Biochemist: The target is a Suppressor of fused domain protein from Hymenobacter.

Target sequence: MNAYQQALLAHYAHQWGIQPTALATQRPSAHPVPATFQVLEFAPTPARTMWTYATCGMSLPNMPQQLELHLFSSQQSPELVDLLTAVAHYHQTAHALGVDHTVNFGVPWLPDSACSCGLVSLPYLDGPSLEQMPYQAQQVQCLWLIPITPTERDFKVAHGVEALEELFEQTGIDYVNPTRPSVV

Starting nanobody, numbered sequentially: QVQLQESGGGLVQAGGSLRLSCAASGNISFAFRAGWYRQAPGKEREFVAGIRFRGYTKYADSVKGRFTISRDNAKNTVYLQMNSLKPEDTAVYYCAVKFWNSRGLGRKSDYWGQGTQVTVSS

Folding the sequences together gives this model.
């Protein structure tokens, strides 16, 4: 790990109250990312009863904004490591991601999931202290990737992200379960 | 956990102004919404004004144009500027904050203050 990645790991561990598992995922060349890139896995705790997966080195050094993504799961799942690796590759090579952006994977998050898209969201559950990590002369933004269905993506495009967020809150969506029902 | 404390209530003559403050003990900048409610004696609690995370404001028809909700995230404080006060505005005013629902974090999403009395004399 380089100095940036060590600072980011410390930031995550402080915010989530646990060190990552021993898992350092090596990715095949199907999604080429820098050799330093990692996905960190954080096990559930009594205060946080879900698995958390977070990127470590998702942005290239020359990108104007340093973005990192995290997601939650009710289960330990190697598919989510692959998913974050694919999103990192997309961010680096196709379109730089930011708040309120959607990503279409073309495949489900997990088998039997209706969620085949993702919404890049502010980390409403963990708050601004997770979201913003100062590092040297820049701000690192840690954002939340929420599993969404293609119908929810289309709804967001047609009606705006706030309308979708209102539906999420009204229905009480299960943010940790990508096999949840669609809200639209 | 978040605790909310209202201040700025009191006695004021009709046509006067008051500014209510709601200080939060924790960071509320990512709250889904914050708002003010009021309850007059013998009546149910009613919505007065709300501000959502993305800045959209909503007002009850009875206060629209007279009241303004705002927030200062750096101070963890929500404000209600009340102008052109009328005797029918007399009530206990409550601050409320709603956080995003979370299944995995084991905290409640709705928080209320203790209330502050506003009395508008004719």

Every structure and effect here comes from a predictive model, and real binding may differ.

What does F53Y do in the first trial?

Structural biologist: It is predicted to stabilize the complex, so it stays. In CDR2, phenylalanine rests against the target's L122 and Y124. Tyrosine also reaches P123, G127 and P128, and hydrogen-bonds to E131. The hydroxyl probably helps anchor the ring, though the binder's N27 and F30 give up some packing nearby.

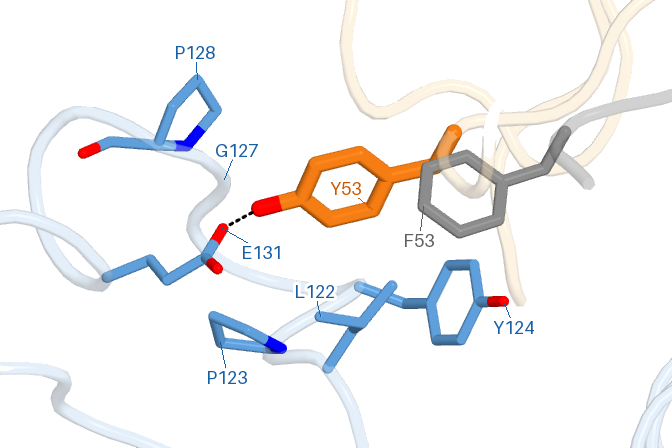
F53Y (old side chain gray, new orange) with target residues in blue, including L122, Y124 and E131. Only one of the repeated predictions is pictured each time, with dashes for its possible hydrogen bonds; the description keeps to bonds found in a majority of the models.

Biochemist: With Y53 in place, what about S29A in CDR1?

Structural biologist: It ranks worse. Serine only grazes the target's P128, and alanine settles against it, but the binder's F30 loses its own contact there. That may be a poor trade.

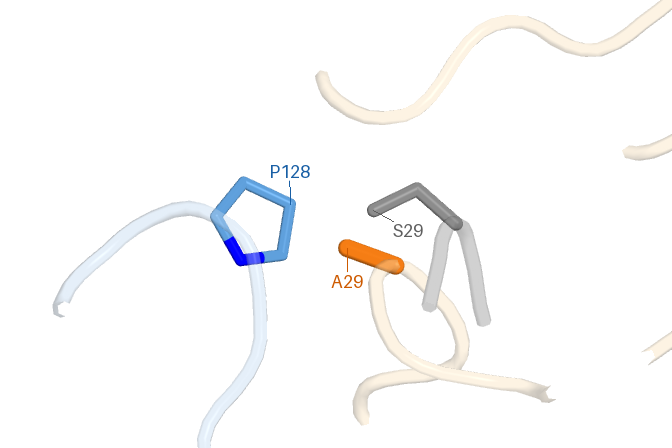
S29A beside target P128.

Biochemist: And Y53R/R103Y?

Structural biologist: Predicted affinity is much lower. R53 forms a salt bridge with the target's E131 but gives up P123, G127 and P128. In CDR3, Y103 exchanges a salt bridge to target D174 for contacts with Y175 and V176. Either loss could be responsible.

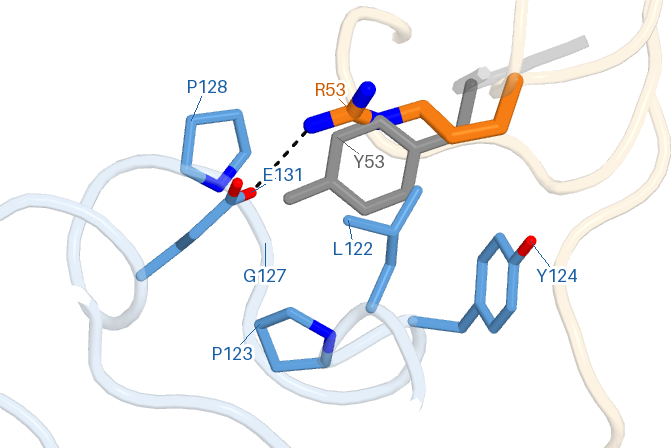
Y53R with target L122, Y124, P128 and E131.

Biochemist: How does F30I/N101K/L105K/G106N fare?

Structural biologist: The modelled interface deteriorates. Of the target's D126, G127 and P128, which F30 covers, isoleucine keeps only G127. K105 abandons leucine's packing against target R48, M50 and L125, and N106 makes no lasting contact. Both new lysines form backbone hydrogen bonds, apparently too little to offset the lost packing.

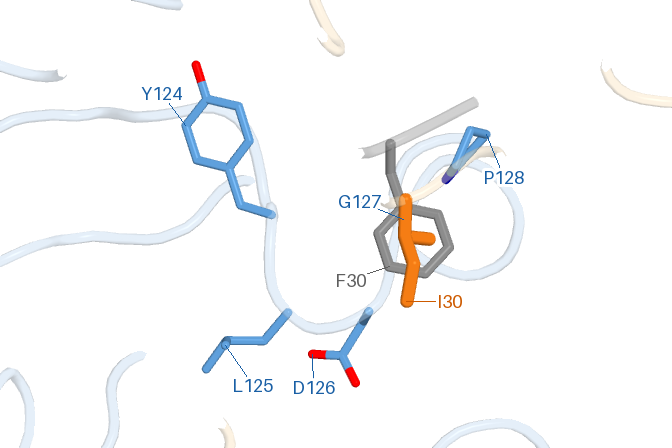
F30I along the target stretch from Y124 to P128.

Biochemist: What happens with R33I?

Structural biologist: It is predicted to destabilize the complex. Isoleucine cannot replace this CDR1 arginine's salt bridge to target E166, and the binder's K98 also lets go of target E169. This acidic helix seems to favor positively charged partners.

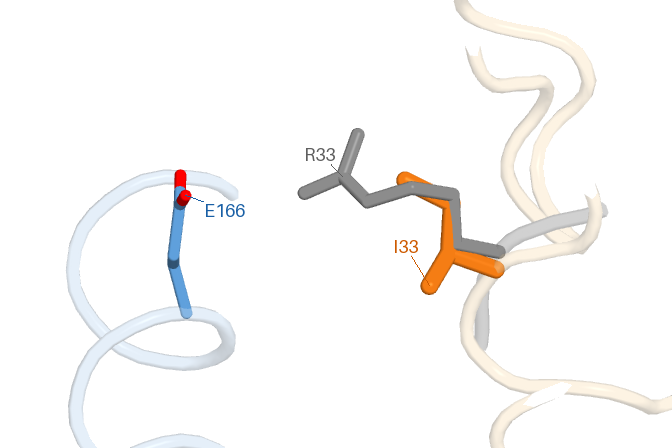
R33I opposite target E166.

Biochemist: What about N101G/G104Y in CDR3?

Structural biologist: That is a better predicted binder, and both substitutions carry forward. Y104 keeps glycine's backbone hydrogen bond with target T49, adds packing against M50, Y175 and V176, and hydrogen-bonds to D174. At 101, a loosely engaged asparagine becomes a glycine whose backbone bonds to target Y175. This trial alone cannot divide the credit.

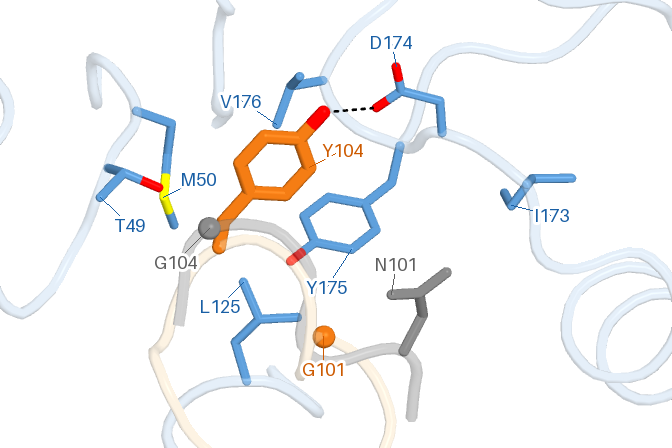
G104Y and N101G with target T49, M50 and D174 to V176.

Biochemist: Then what does Y104M do?

Structural biologist: Predicted affinity is lower. Methionine preserves the bonds to target T49 and most of the packing, but loses D174. That suggests tyrosine offers more than hydrophobic bulk.

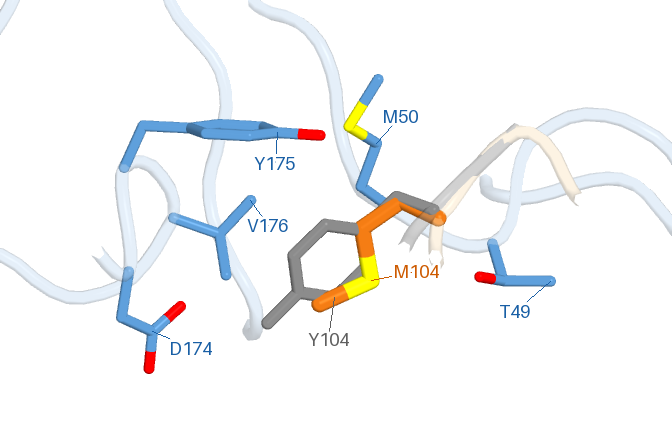
Y104M with target T49, M50 and D174.

Biochemist: And Y53L/R103L?

Structural biologist: The pair ranks worse. L53 retains only the target's Y124. L103 leans against target Y175, but cannot supply arginine's salt bridge to D174 or its hydrogen bond to the G172 backbone.

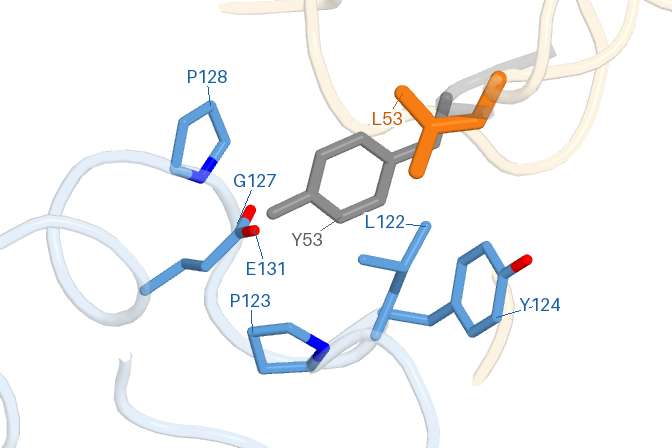
Y53L with target L122, Y124 and E131.

Biochemist: What about Y53L alone?

Structural biologist: It too is a poorer predicted binder, even with R103 intact. Again only the contact with target Y124 survives. Leucine probably lacks the reach to cover this loop, and it has no hydroxyl for E131.

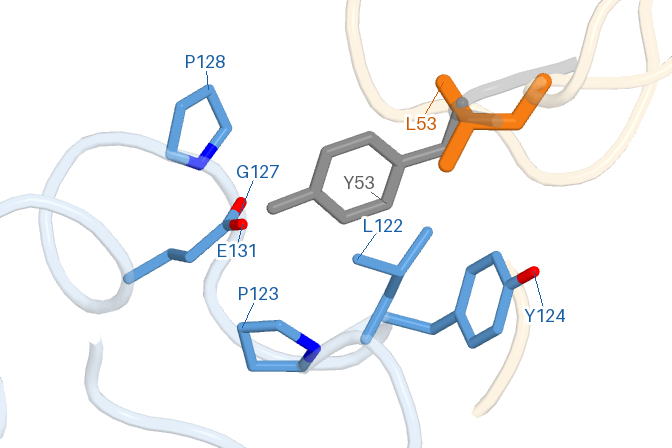
Y53L amid target P123, Y124, P128 and E131.

Biochemist: How does F32L/G106Y do?

Structural biologist: The modelled interface deteriorates. In CDR1, L32 keeps target E169 but trades E165 for Y124, while Y106 firms up a faint contact with target A47. Meanwhile the binder's R33 and R52 lose their salt bridges to target E166, which may outweigh that gain.

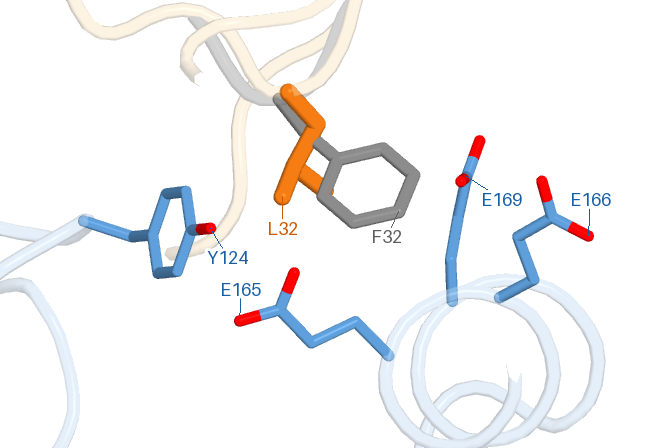
F32L with target Y124, E165, E166 and E169.

Biochemist: And F32L by itself?

Structural biologist: It also ranks worse. Leucine makes the same trade, and the binder's R33 and R52 again leave target E166, this time engaging E169. The phenylalanine ring may help position those arginines.

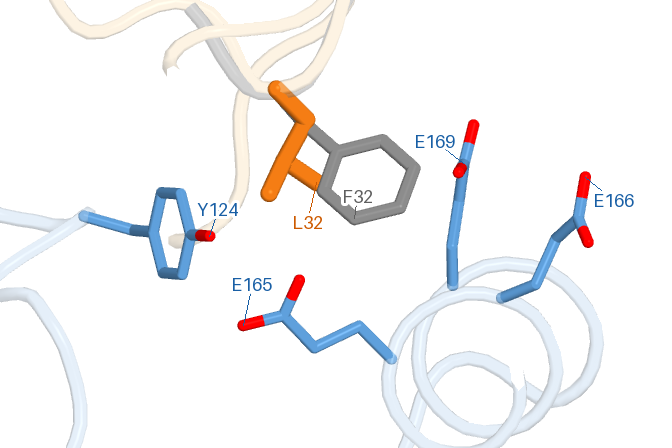
F32L near target E165, E166 and E169.

Biochemist: What comes of F30Y/R54G/Y56S/W100T?

Structural biologist: Predicted affinity is higher, making this the best design so far. Tryptophan at 100 lies against the target's Y124, W144, F168 and I173. Threonine keeps Y124 and W144, picks up L125 and Y175, and hydrogen-bonds to E169. S56 hydrogen-bonds to target E162, which tyrosine only brushes, and Y30 preserves phenylalanine's contacts.

Notably, G54 gives up arginine's salt bridges to target D100 and E165, so those seem dispensable here. The new hydrogen bonds may compensate, but no single substitution can take the credit.

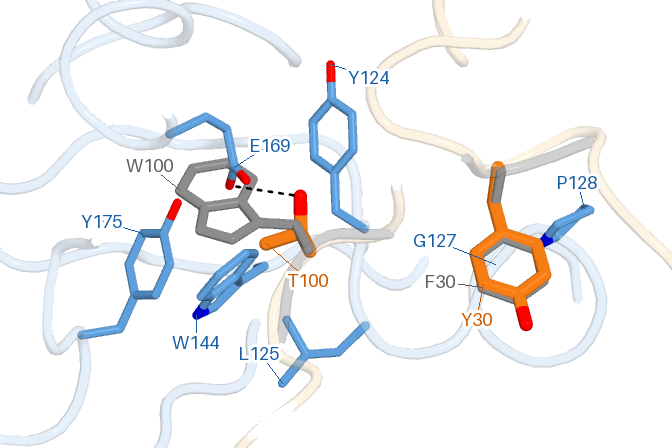
W100T and F30Y with target Y124, P128, W144 and E169.

Biochemist: On that design, what does Y104G do?

Structural biologist: It is predicted to destabilize the complex. Glycine keeps a backbone link to target T49, but loses the packing against M50 and V176 and the hydrogen bonds to D174 and Y175. As with methionine, the result points to tyrosine's side chain contributing in its own right.

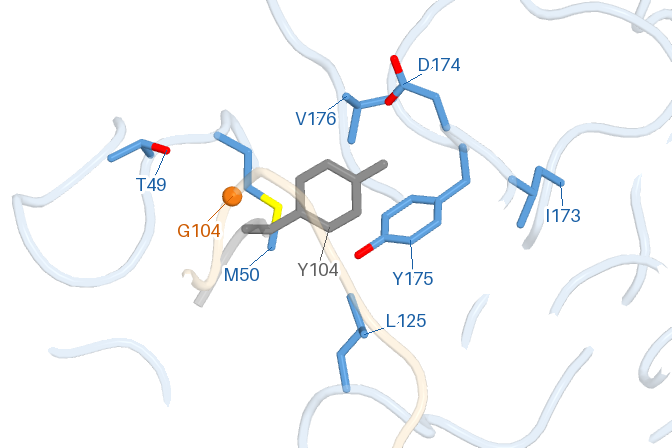
Y104G with target T49, M50 and D174 to V176.

Biochemist: And S56F/F99L/T100I/Y104I?

Structural biologist: That ranks far worse, and the model cannot place the nanobody reliably, so there are no new contacts to interpret. The substitutions remove the hydroxyls of S56, T100 and Y104, positions that hydrogen-bond to target E162, E169 and D174 respectively. That plausibly matters more than changing F99, which hardly meets the target.

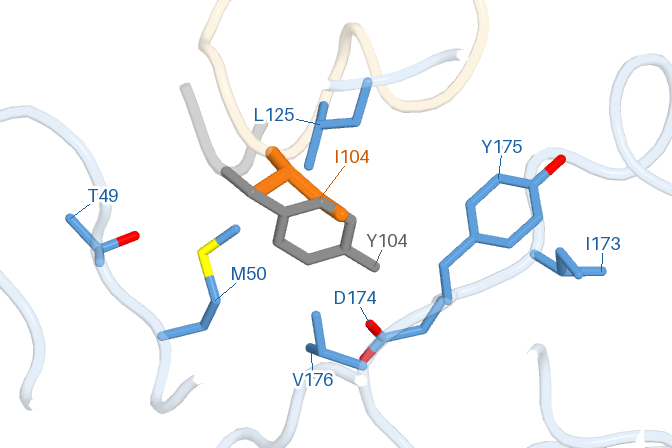
Y104I with target T49, M50 and D174.

Biochemist: What about Y30G/A34L/T57I/T100I?

Structural biologist: It is a poorer predicted binder. G30 only skims the target loop that tyrosine covers, and I100 keeps most of threonine's packing but loses target E169 and its hydrogen bond. Positions 34 and 57 have no stable target contact before or after, though indirect effects remain possible.

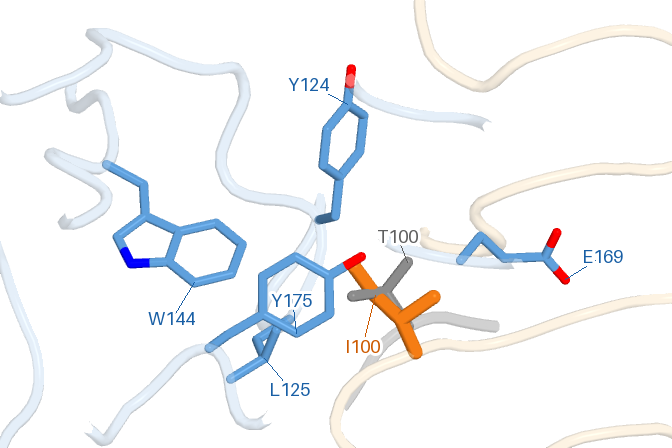
T100I with target Y124, W144 and E169.

Biochemist: What does R52D do?

Structural biologist: Predicted affinity is far lower, and no trustworthy binding arrangement emerges. This CDR2 arginine forms salt bridges with target E165 and E166 and hydrogen-bonds to the E162 backbone. Aspartate would put a negative charge among those glutamates, so repulsion probably compounds the lost bonds.

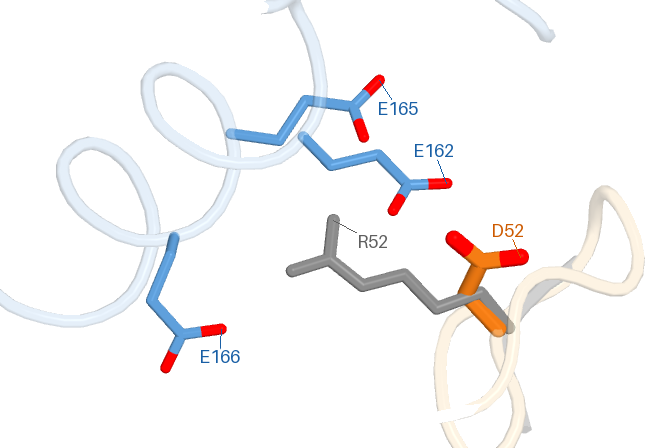
R52D laid onto the earlier design's pose, with target E162, E165 and E166.

Biochemist: And Y53F/R103K?

Structural biologist: The modelled interface deteriorates sharply. F53 keeps the packing but loses the hydrogen bond to target E131. K103 keeps the salt bridge to target D174, but not the packing there or the bond to the G172 backbone. The direction fits the earlier preference for tyrosine at 53, but these modest losses do not clearly explain so large a drop.

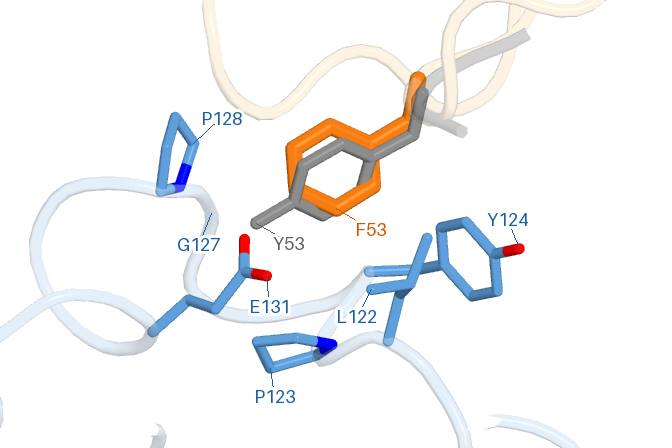
Y53F with target Y124, P128 and E131.

Biochemist: How does F32Y/R33N/R52F/T100K fare?

Structural biologist: It ranks much worse. N33 and F52 make no lasting target contact, so both arginines' salt bridges vanish. Y32 exchanges target E166 for Y124, and K100 hydrogen-bonds to target Y175 but loses L125, W144 and E169. Removing the arginines is a likely cause, given the earlier single substitutions at those positions.

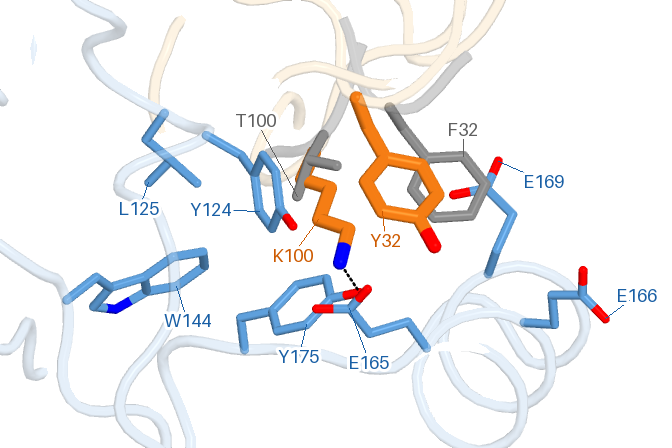
T100K and F32Y with target Y124, W144, E166, E169 and Y175.

Biochemist: Which design is best overall?

Structural biologist: The one carrying F30Y/F53Y/R54G/Y56S/W100T/N101G/G104Y. It is a far better predicted binder than the starting nanobody, and the model is confident in its interface.

Final sequence: QVQLQESGGGLVQAGGSLRLSCAASGNISYAFRAGWYRQAPGKEREFVAGIRYGGSTKYADSVKGRFTISRDNAKNTVYLQMNSLKPEDTAVYYCAVKFTGSRYLGRKSDYWGQGTQVTVSS

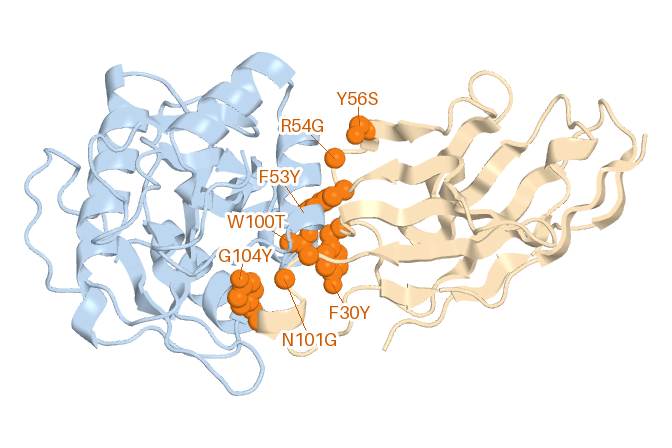
The final complex, with the target pale blue, the binder pale orange and side chains that differ from the start as orange spheres.

Biochemist: So what does this target want from a binder?

Structural biologist: The predictions favor arginines at binder positions 33 and 52, facing the target's acidic helix around E165 and E166, with F32 alongside. They also favor tyrosines that both pack and hydrogen-bond: Y53 spans target L122 to P128 and bonds to E131, while Y104 lies against M50 and V176 and bonds to D174.

Less certain, because they change only in combination, are an aromatic at binder position 30, small hydroxyl side chains at 56 and 100, arginine at 103 for target D174, and leucine at 105 near target R48 and L125.

The predictions argue against negative charge at 52, removing either helix-facing arginine, shrinking F32 to leucine, and replacing Y53 or Y104 with side chains that offer only packing.